# Edits to a minibinder against a Rothia DUF4303 protein

The target was a DUF4303 domain-containing protein from Rothia.

Target sequence: MLQKMVTEAVIHDFYGLQKLAGEKTIYGCALVTDSDFGSVFMSMNTVREAGDPTSYDWDIYSWEYTNGQLNNSKLPGVSKELWRLLDRSGDSLQDTVLPVFVQALKHLQQDVARTGCDTDTICFFITITDDDNAENIENMTARDINSGRTLNAFLTRP

Starting binder: MHVRKTVRFTIEHGGRTYTALAHLRLNPETMEVDGIILMVLDDTDPEGSLAVLQLENPPPEVEGFSLELLEAIRERIEEEAREFLEEQRAAA

Here is the predicted structure of the unmutated complex.
Amino acid sequence: MLQKMVTEAVIHDFYGLQKLAGEKTIYGCALVTDSDFGSVFMSMNTVREAGDPTSYDWDIYSWEYTNGQLNNSKLPGVSKELWRLLDRSGDSLQDTVLPVFVQALKHLQQDVARTGCDTDTICFFITITDDDNAENIENMTARDINSGRTLNAFLTRP
Amino acid sequence: MHVRKTVRFTIEHGGRTYTALAHLRLNPETMEVDGIILMVLDDTDPEGSLAVLQLENPPPEVEGFSLELLEAIRERIEEEAREFLEEQRAAA
Repeated sequence: MLQKMVTEAVIHDFYGLQKLAGEKTIYGCALVTDSDFGSVFMSMNTVREAGDPTSYDWDIYSWEYTNGQLNNSKLPGVSKELWRLLDRSGDSLQDTVLPVFVQALKHLQQDVARTGCDTDTICFFITITDDDNAENIENMTARDINSGRTLNAFLTRP
Repeated sequence: MHVRKTVRFTIEHGGRTYTALAHLRLNPETMEVDGIILMVLDDTDPEGSLAVLQLENPPPEVEGFSLELLEAIRERIEEEAREFLEEQRAAA
């Protein structure tokens, strides 16, 4: 079952990256895929101390953390499954997989909130590395998942 | 101005087959690859390792994937990126 697999991997890897980041403040977390949705990795960034979110960097290529830094990352297993599904389909998996990624990040946000973390300080979103429509997907998924000041800063990023 | 591009290819190295998926940030003015996030899978191993890394020059040490393989992958990525950028420039 893809939804359960993705959700468990996303939660596991987020907390792995949180542990790696230590006491730094997480402000952004993205699931990154290609236009066919045949892969996924997690990118995350932090600041030393929470501050004005309008100064945060939203370019994932400058972000410091990916699940590849984890010894026990679960997202590689998801990418293998997505790759297999894409090969069988021959067409983009976007219609099937994008909602699964969104729901996984919603579950993650709820789980993070249960630990007492102020989730208004983290913006979760999905992005696509080879699509001119990436900004629209980023904004749409961010609006669907988040609320608060960090979301507003993300949506008004330069 | 940067352009995003994903390239996917297979490569044979040391008797093994690997699939590489690279998320690229390209600079069409300089014709350079400014950033690479690489996913590489050892297709030969059914329990197969998959690595996700920012592919720098020189490549980082990655358990299960030799430096020679990662250098070959980078070379192929740069070739694919240049072909794409040249095609973009000709179409403009």

All structures and binding outcomes described here were predicted by computation, not measured.

## Arginine 25 to proline

Binder Arg25, on strand 2, formed a salt bridge with target Asp59 and lay against target Tyr61. The predicted binding call for proline was a loss, and the starting design remained the parent, the basis for further edits. The candidate could not be placed reliably on the target. Proline removes both the charge and a backbone NH, so it may have disturbed the strand as well as the salt bridge.

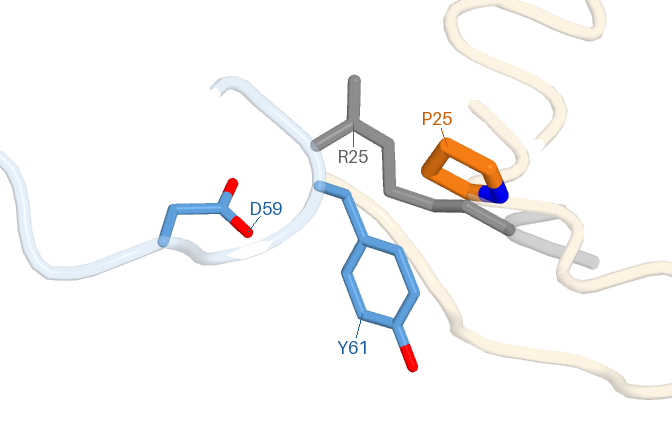
Arginine 25 to proline, with the old side chain gray, the new one orange, and target Asp59 and Tyr61 blue. Dashes in these pictures mark polar contacts in a single prediction; some don't hold up in repeat predictions, and the text doesn't count them.

## Histidine 23 to methionine

Binder His23, on strand 2, touched target Thr33, Asp34, Phe41 and Thr129, hydrogen bonding to the last. Methionine was rated neutral for predicted binding and was not kept. It retained only the packing on Phe41 and Thr129, but a new bond from binder Gln54 to the backbone of target Tyr61 may have compensated.

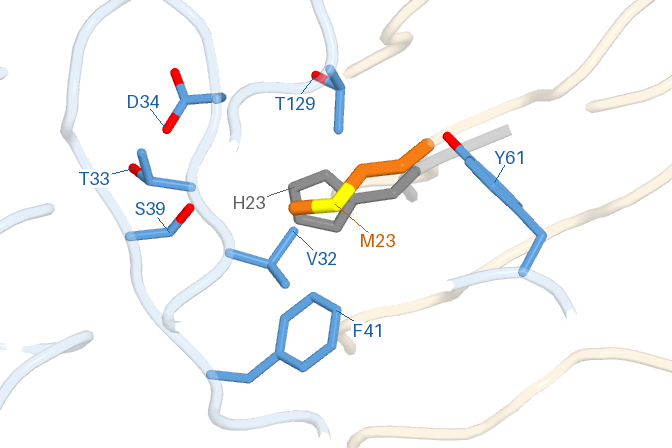
Histidine 23 to methionine, near target Thr33, Asp34, Phe41 and Thr129.

## Leucine 41 to proline

Binder Leu41, on strand 3, rested against target Lys80. Proline was predicted to hurt binding, and the parent stood. Pro41 made no lasting contact, and the binder's nearby loop lost its Gly48 bond to target Lys80 and its Leu50 contact with target Pro76. Proline probably distorted the strand and the loop beyond it.

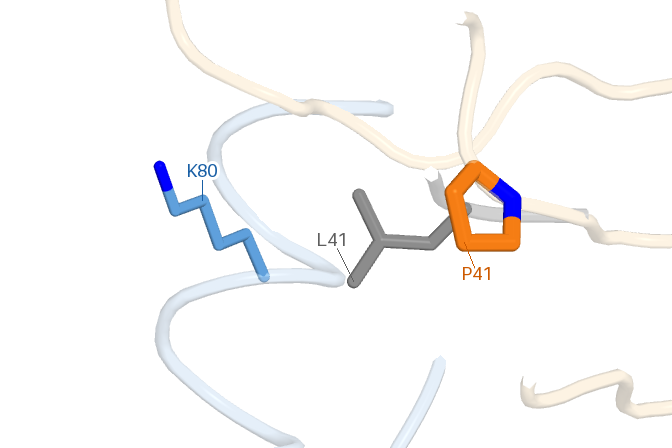
Leucine 41 to proline, beside target Lys80.

## Threonine 6 to serine

Binder Thr6, on strand 1, touched target Asp34 and Asp130 and hydrogen bonded to target Thr129 and Asp130. With serine, binding was expected to be neither stronger nor weaker, and the parent was retained. Ser6 left Asp34 but kept both hydrogen-bond partners, suggesting that the methyl group contributed little.

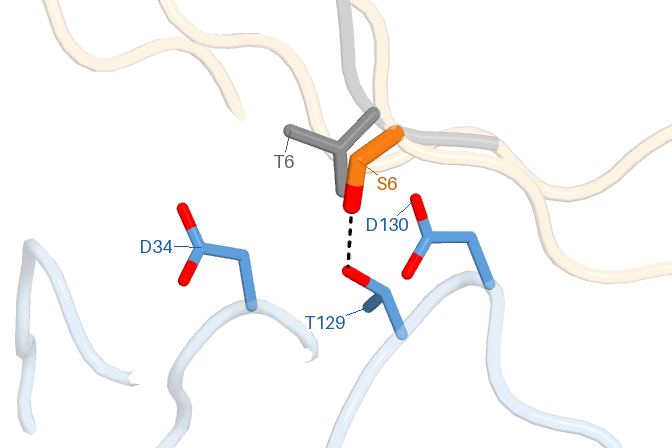
Threonine 6 to serine, with target Asp34, Thr129 and Asp130.

## Methionine 39 to glutamate

Binder Met39, on strand 3, lay against target Ser39. The predicted call for glutamate was a large gain, and this candidate became the parent. Glu39 hydrogen bonded to target Ser79, while binder His23 drew away from target Thr33 and Asp34. A carboxylate accepts hydrogen bonds far more readily than methionine, which likely suited this serine-lined patch.

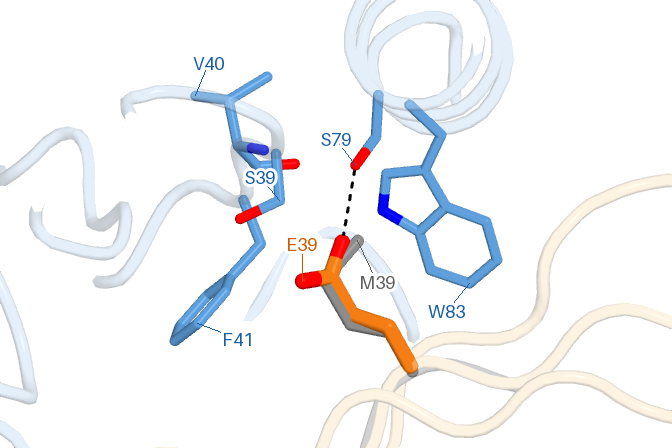
Methionine 39 to glutamate, among target Ser39, Phe41, Ser79 and Trp83.

## Arginine 4 to lysine, lysine 5 to histidine, leucines 21 and 50 to tyrosine

Binder Arg4 hydrogen bonded to target Thr127 and Ile128, touched Thr129 and formed a salt bridge with Glu138. Binder Lys5 paired backbones with target Thr129. Both leucines touched target Trp83, and Leu50 also reached target Pro76 and Lys80. The set was a heavy loser for predicted binding and was dropped.

Lys4 merely rested on target Thr129 and Asp130, and His5 lost the pairing. Tyr21 added target Ser39, while Tyr50 moved toward target Asn67 and Gly68. Losing strand 1's polar bonds was a plausible cause, though no edit was isolated.

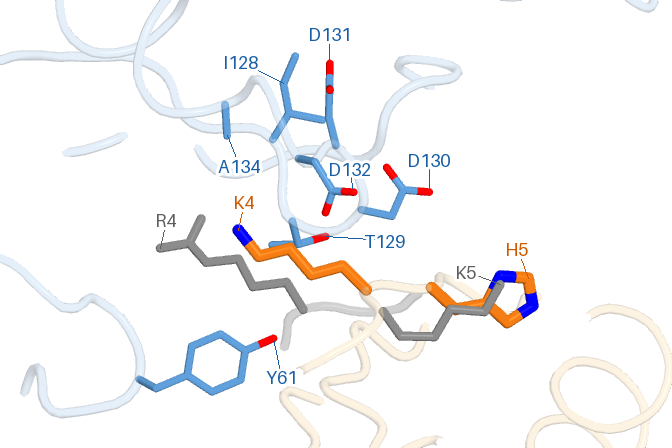
Arginine 4 to lysine and lysine 5 to histidine, near target Ile128, Thr129 and Asp130.

## Glutamine 54 to glycine

Binder Gln54, on strand 4, hydrogen bonded to the backbone of target Trp63. Glycine hurt modelled binding severely and was rejected. It only grazed target Tyr61, and the binder shifted, pulling its Arg4 off target Thr127, Ile128 and Thr129. The lost bond, or a more flexible strand, may have unseated the interface.

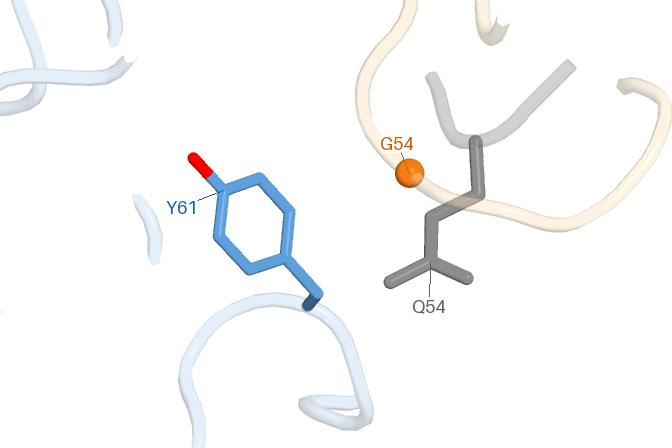
Glutamine 54 to glycine near target Tyr61, with the old binder laid onto the new pose.

## Glutamate 39 to tryptophan

Binder Glu39 held a hydrogen bond to target Ser79. There was reason to expect far weaker binding with tryptophan, so glutamate stayed. Trp39 pressed against target Ser79 and Trp83, while binder Leu41 and Leu50 both lost Trp83. The large ring apparently sacrificed the bond and crowded out its neighbours.

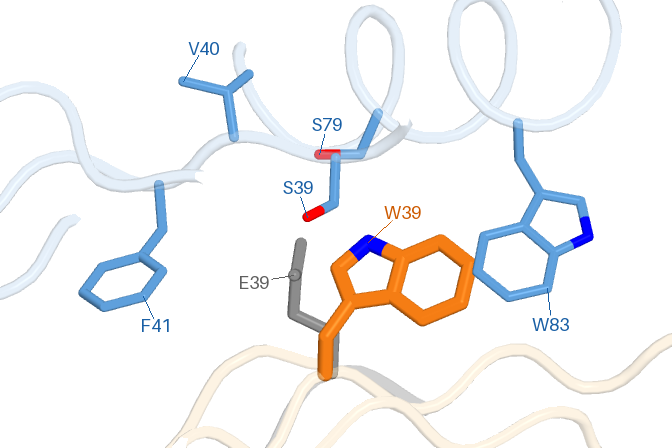
Glutamate 39 to tryptophan, among target Ser39, Phe41, Ser79 and Trp83.

## Histidine 23 to leucine

In this parent, binder His23 touched target Phe41 and hydrogen bonded to target Thr129. The computed call for leucine was a loss, and histidine remained. Leu23 met target Tyr61 and Thr129 in a shifted pose that broke the hydrogen bonds of binder Arg4. Methionine had earlier shed the Thr129 bond without penalty, so leucine's branched shape may have been the difficulty.

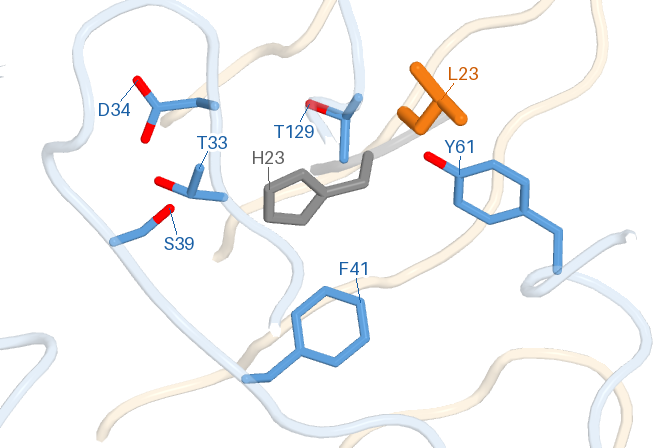
Histidine 23 to leucine, near target Phe41, Tyr61 and Thr129.

## Leucine 41 to proline, alongside Glu39

Binder Leu41 now touched target Trp83 as well as Lys80. Proline was a loser for predicted binding by a wide margin and was discarded. Again it found no stable partner, and binder Gly48 lost its bond to target Lys80, consistent with a displaced loop.

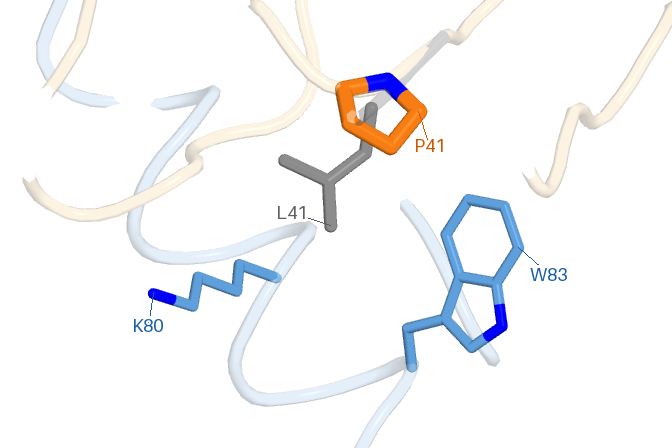
Leucine 41 to proline, beside target Lys80 and Trp83.

## Arginine 4 to glutamine, leucine 21 to methionine, leucine 50 to alanine, glutamine 54 to isoleucine

Binder Arg4 held its network around target Thr127 and Glu138, both leucines touched target Trp83, and binder Gln54 bonded to target Trp63. Together the edits were predicted to hurt binding greatly, and none was kept.

Gln4 touched only target Tyr61, Ala50 only target Pro76, and Ile54 scarcely reached target Trp63. Met21 kept target Trp83 and added Ser39. Several anchors weakened at once, so the blame could not be divided.

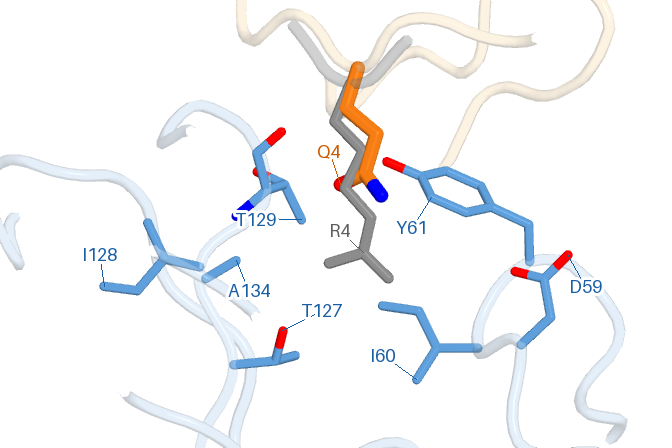
Arginine 4 to glutamine, near target Tyr61, Thr127, Ile128 and Thr129.

## Threonine 6 to serine, alongside Glu39

Binder Thr6 lay against target Asp34 and Asp130 and bonded to target Thr129. Serine was expected to strengthen binding here, and the candidate became the parent. Ser6 kept Thr129 and Asp130 but left Asp34. The contacts did not explain why a formerly neutral edit now helped.

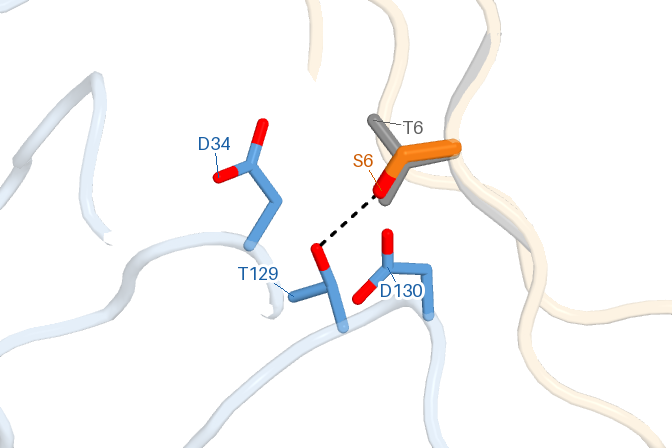
Threonine 6 to serine, beside target Asp34, Thr129 and Asp130.

## Lysine 5 to asparagine

Binder Lys5, on strand 1, shared a backbone hydrogen bond with target Thr129. The predicted call for asparagine was a large loss, leaving the parent in place. No dependable arrangement of the complex emerged. Asparagine can make the same backbone bond, so the cause was unclear.

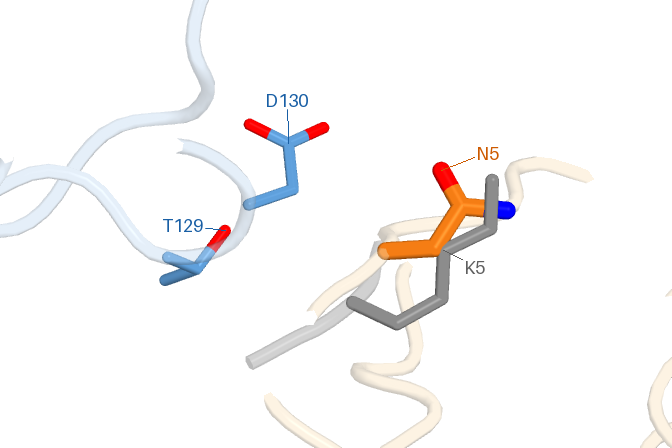
Lysine 5 to asparagine, with target Thr129 and Asp130.

## Leucine 50 to phenylalanine

Binder Leu50, in a loop, leaned on target Trp83. Phenylalanine was a heavy loser for modelled binding and was set aside. Yet Phe50 touched target Pro76, Ser79, Lys80 and Trp83, and binder Glu39 gained a bond to target Ser39. These additions did not account for the result; perhaps the rigid ring fitted only with strain.

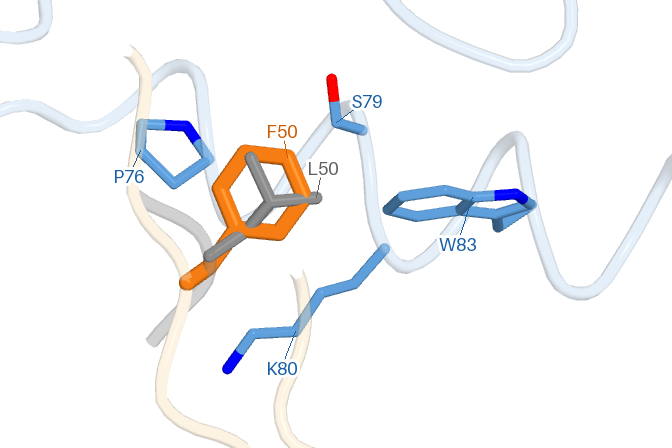
Leucine 50 to phenylalanine, against target Pro76, Ser79, Lys80 and Trp83.

## Lysine 5 to asparagine, leucine 24 to methionine, glutamine 54 to lysine, isoleucine 77 to valine

The backbones of binder Lys5 and Leu24 bonded to target Thr129 and Tyr61, respectively. Binder Gln54 bonded to target Trp63, while Ile77, in the binder's helix, had no regular target partner. The combination was predicted to help binding and became the parent.

Asn5 and Met24 preserved the backbone bonds, Val77 stayed off the interface, and binder Ser6 lost its contacts. Lys54 bonded to the backbones of both target Tyr61 and Trp63. Its amine suits carbonyl oxygens and may have contributed, but no single edit could be credited. Asn5, damaging alone, was tolerated in this company.

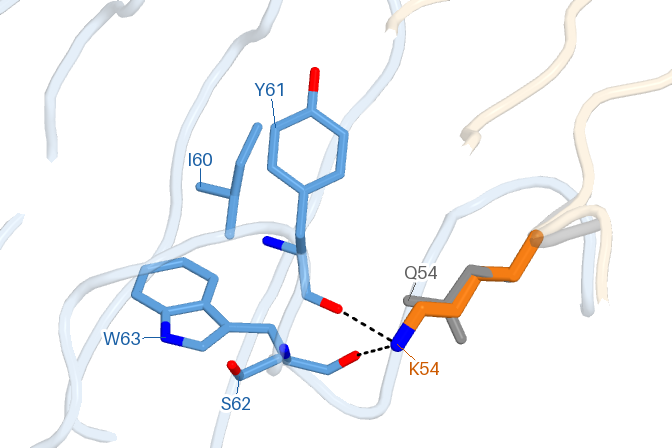
Glutamine 54 to lysine, beside target Tyr61, Ser62 and Trp63.

## Leucine 21 to isoleucine, leucine 41 to serine, leucine 50 to methionine, glutamine 88 to glutamate

These binder leucines clustered on target Trp83, with Leu41 also touching target Lys80 and Leu50 target Pro76 and Ser79. Gln88, in the binder's helix, made no lasting target contact. There was reason to expect weaker binding from this candidate, and it was not adopted.

The leucines' replacements all still reached Trp83, but target Lys80 passed from Ser41 to Met50, and Glu88 remained uninvolved. A less hydrophobic cluster was one possible explanation.

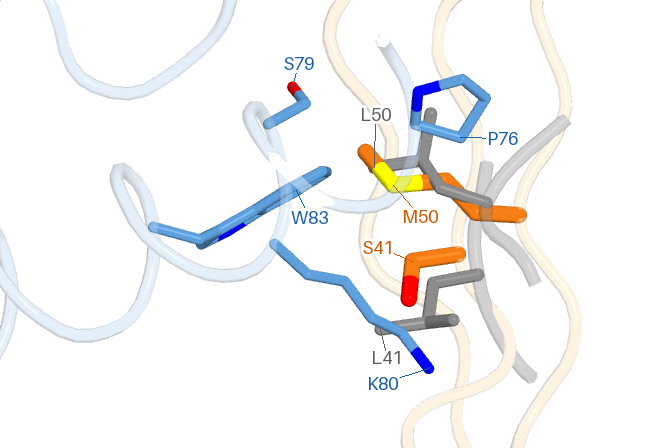
Leucine 50 to methionine and leucine 41 to serine, with target Pro76, Ser79, Lys80 and Trp83.

## Proline 46 to aspartate

Binder Pro46, in a loop, only brushed target Lys80. The predicted call for aspartate was no change, so the parent stood. Asp46 bonded to Lys80 through its backbone, a gain perhaps offset by the loss of proline's rigidity.

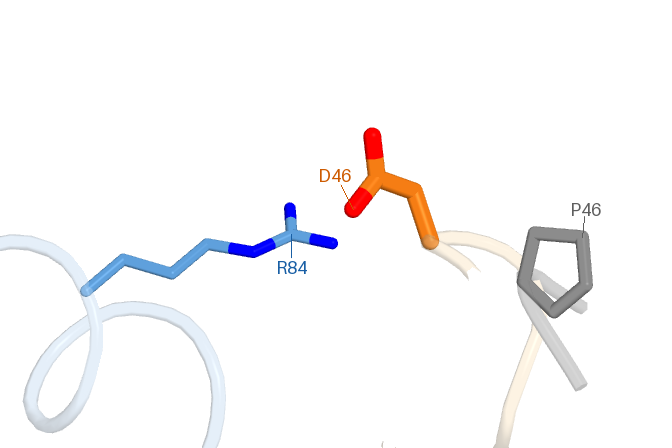
Proline 46 to aspartate, near target Arg84.

## The resulting design and the target's preferences

The best candidate carried lysine 5 to asparagine, threonine 6 to serine, leucine 24 to methionine, methionine 39 to glutamate, glutamine 54 to lysine and isoleucine 77 to valine. It was predicted to bind far better than the start, with a confidently modelled interface.

Final binder: MHVRNSVRFTIEHGGRTYTALAHMRLNPETMEVDGIILEVLDDTDPEGSLAVLKLENPPPEVEGFSLELLEAIRERVEEEAREFLEEQRAAA

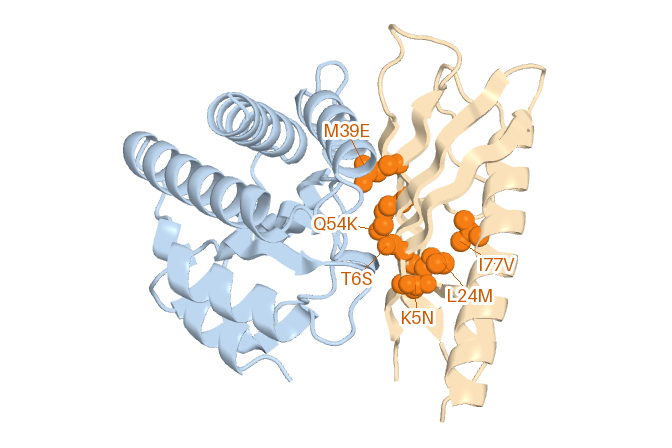
The whole final complex, with the target pale blue, the binder pale orange and side chains that differ from the start as orange spheres.

The predictions favored a binder with well-placed polar anchors. Glutamate at 39, reaching target Ser79, gave the largest gain. Position 54 did best with a long hydrogen-bond donor, lysine or glutamine, facing the target backbone at Trp63. Binder arginines 4, 8 and 25 paired with target Glu138, Asp87 and Asp59, respectively, although Arg8 was never varied. The binder's backbone at 5 and 24 held target Thr129 and Tyr61, and serine matched or bettered threonine at 6.

For packing, the predictions favored binder leucines 21, 41 and 50 around target Trp83, and histidine or methionine at 23 against target Phe41 and Thr129. They disfavored proline or glycine at the strand positions tried, large aromatic rings at 39 and 50, leucine at 23, asparagine at 5 on its own, and combinations that dismantled the network of binder Arg4.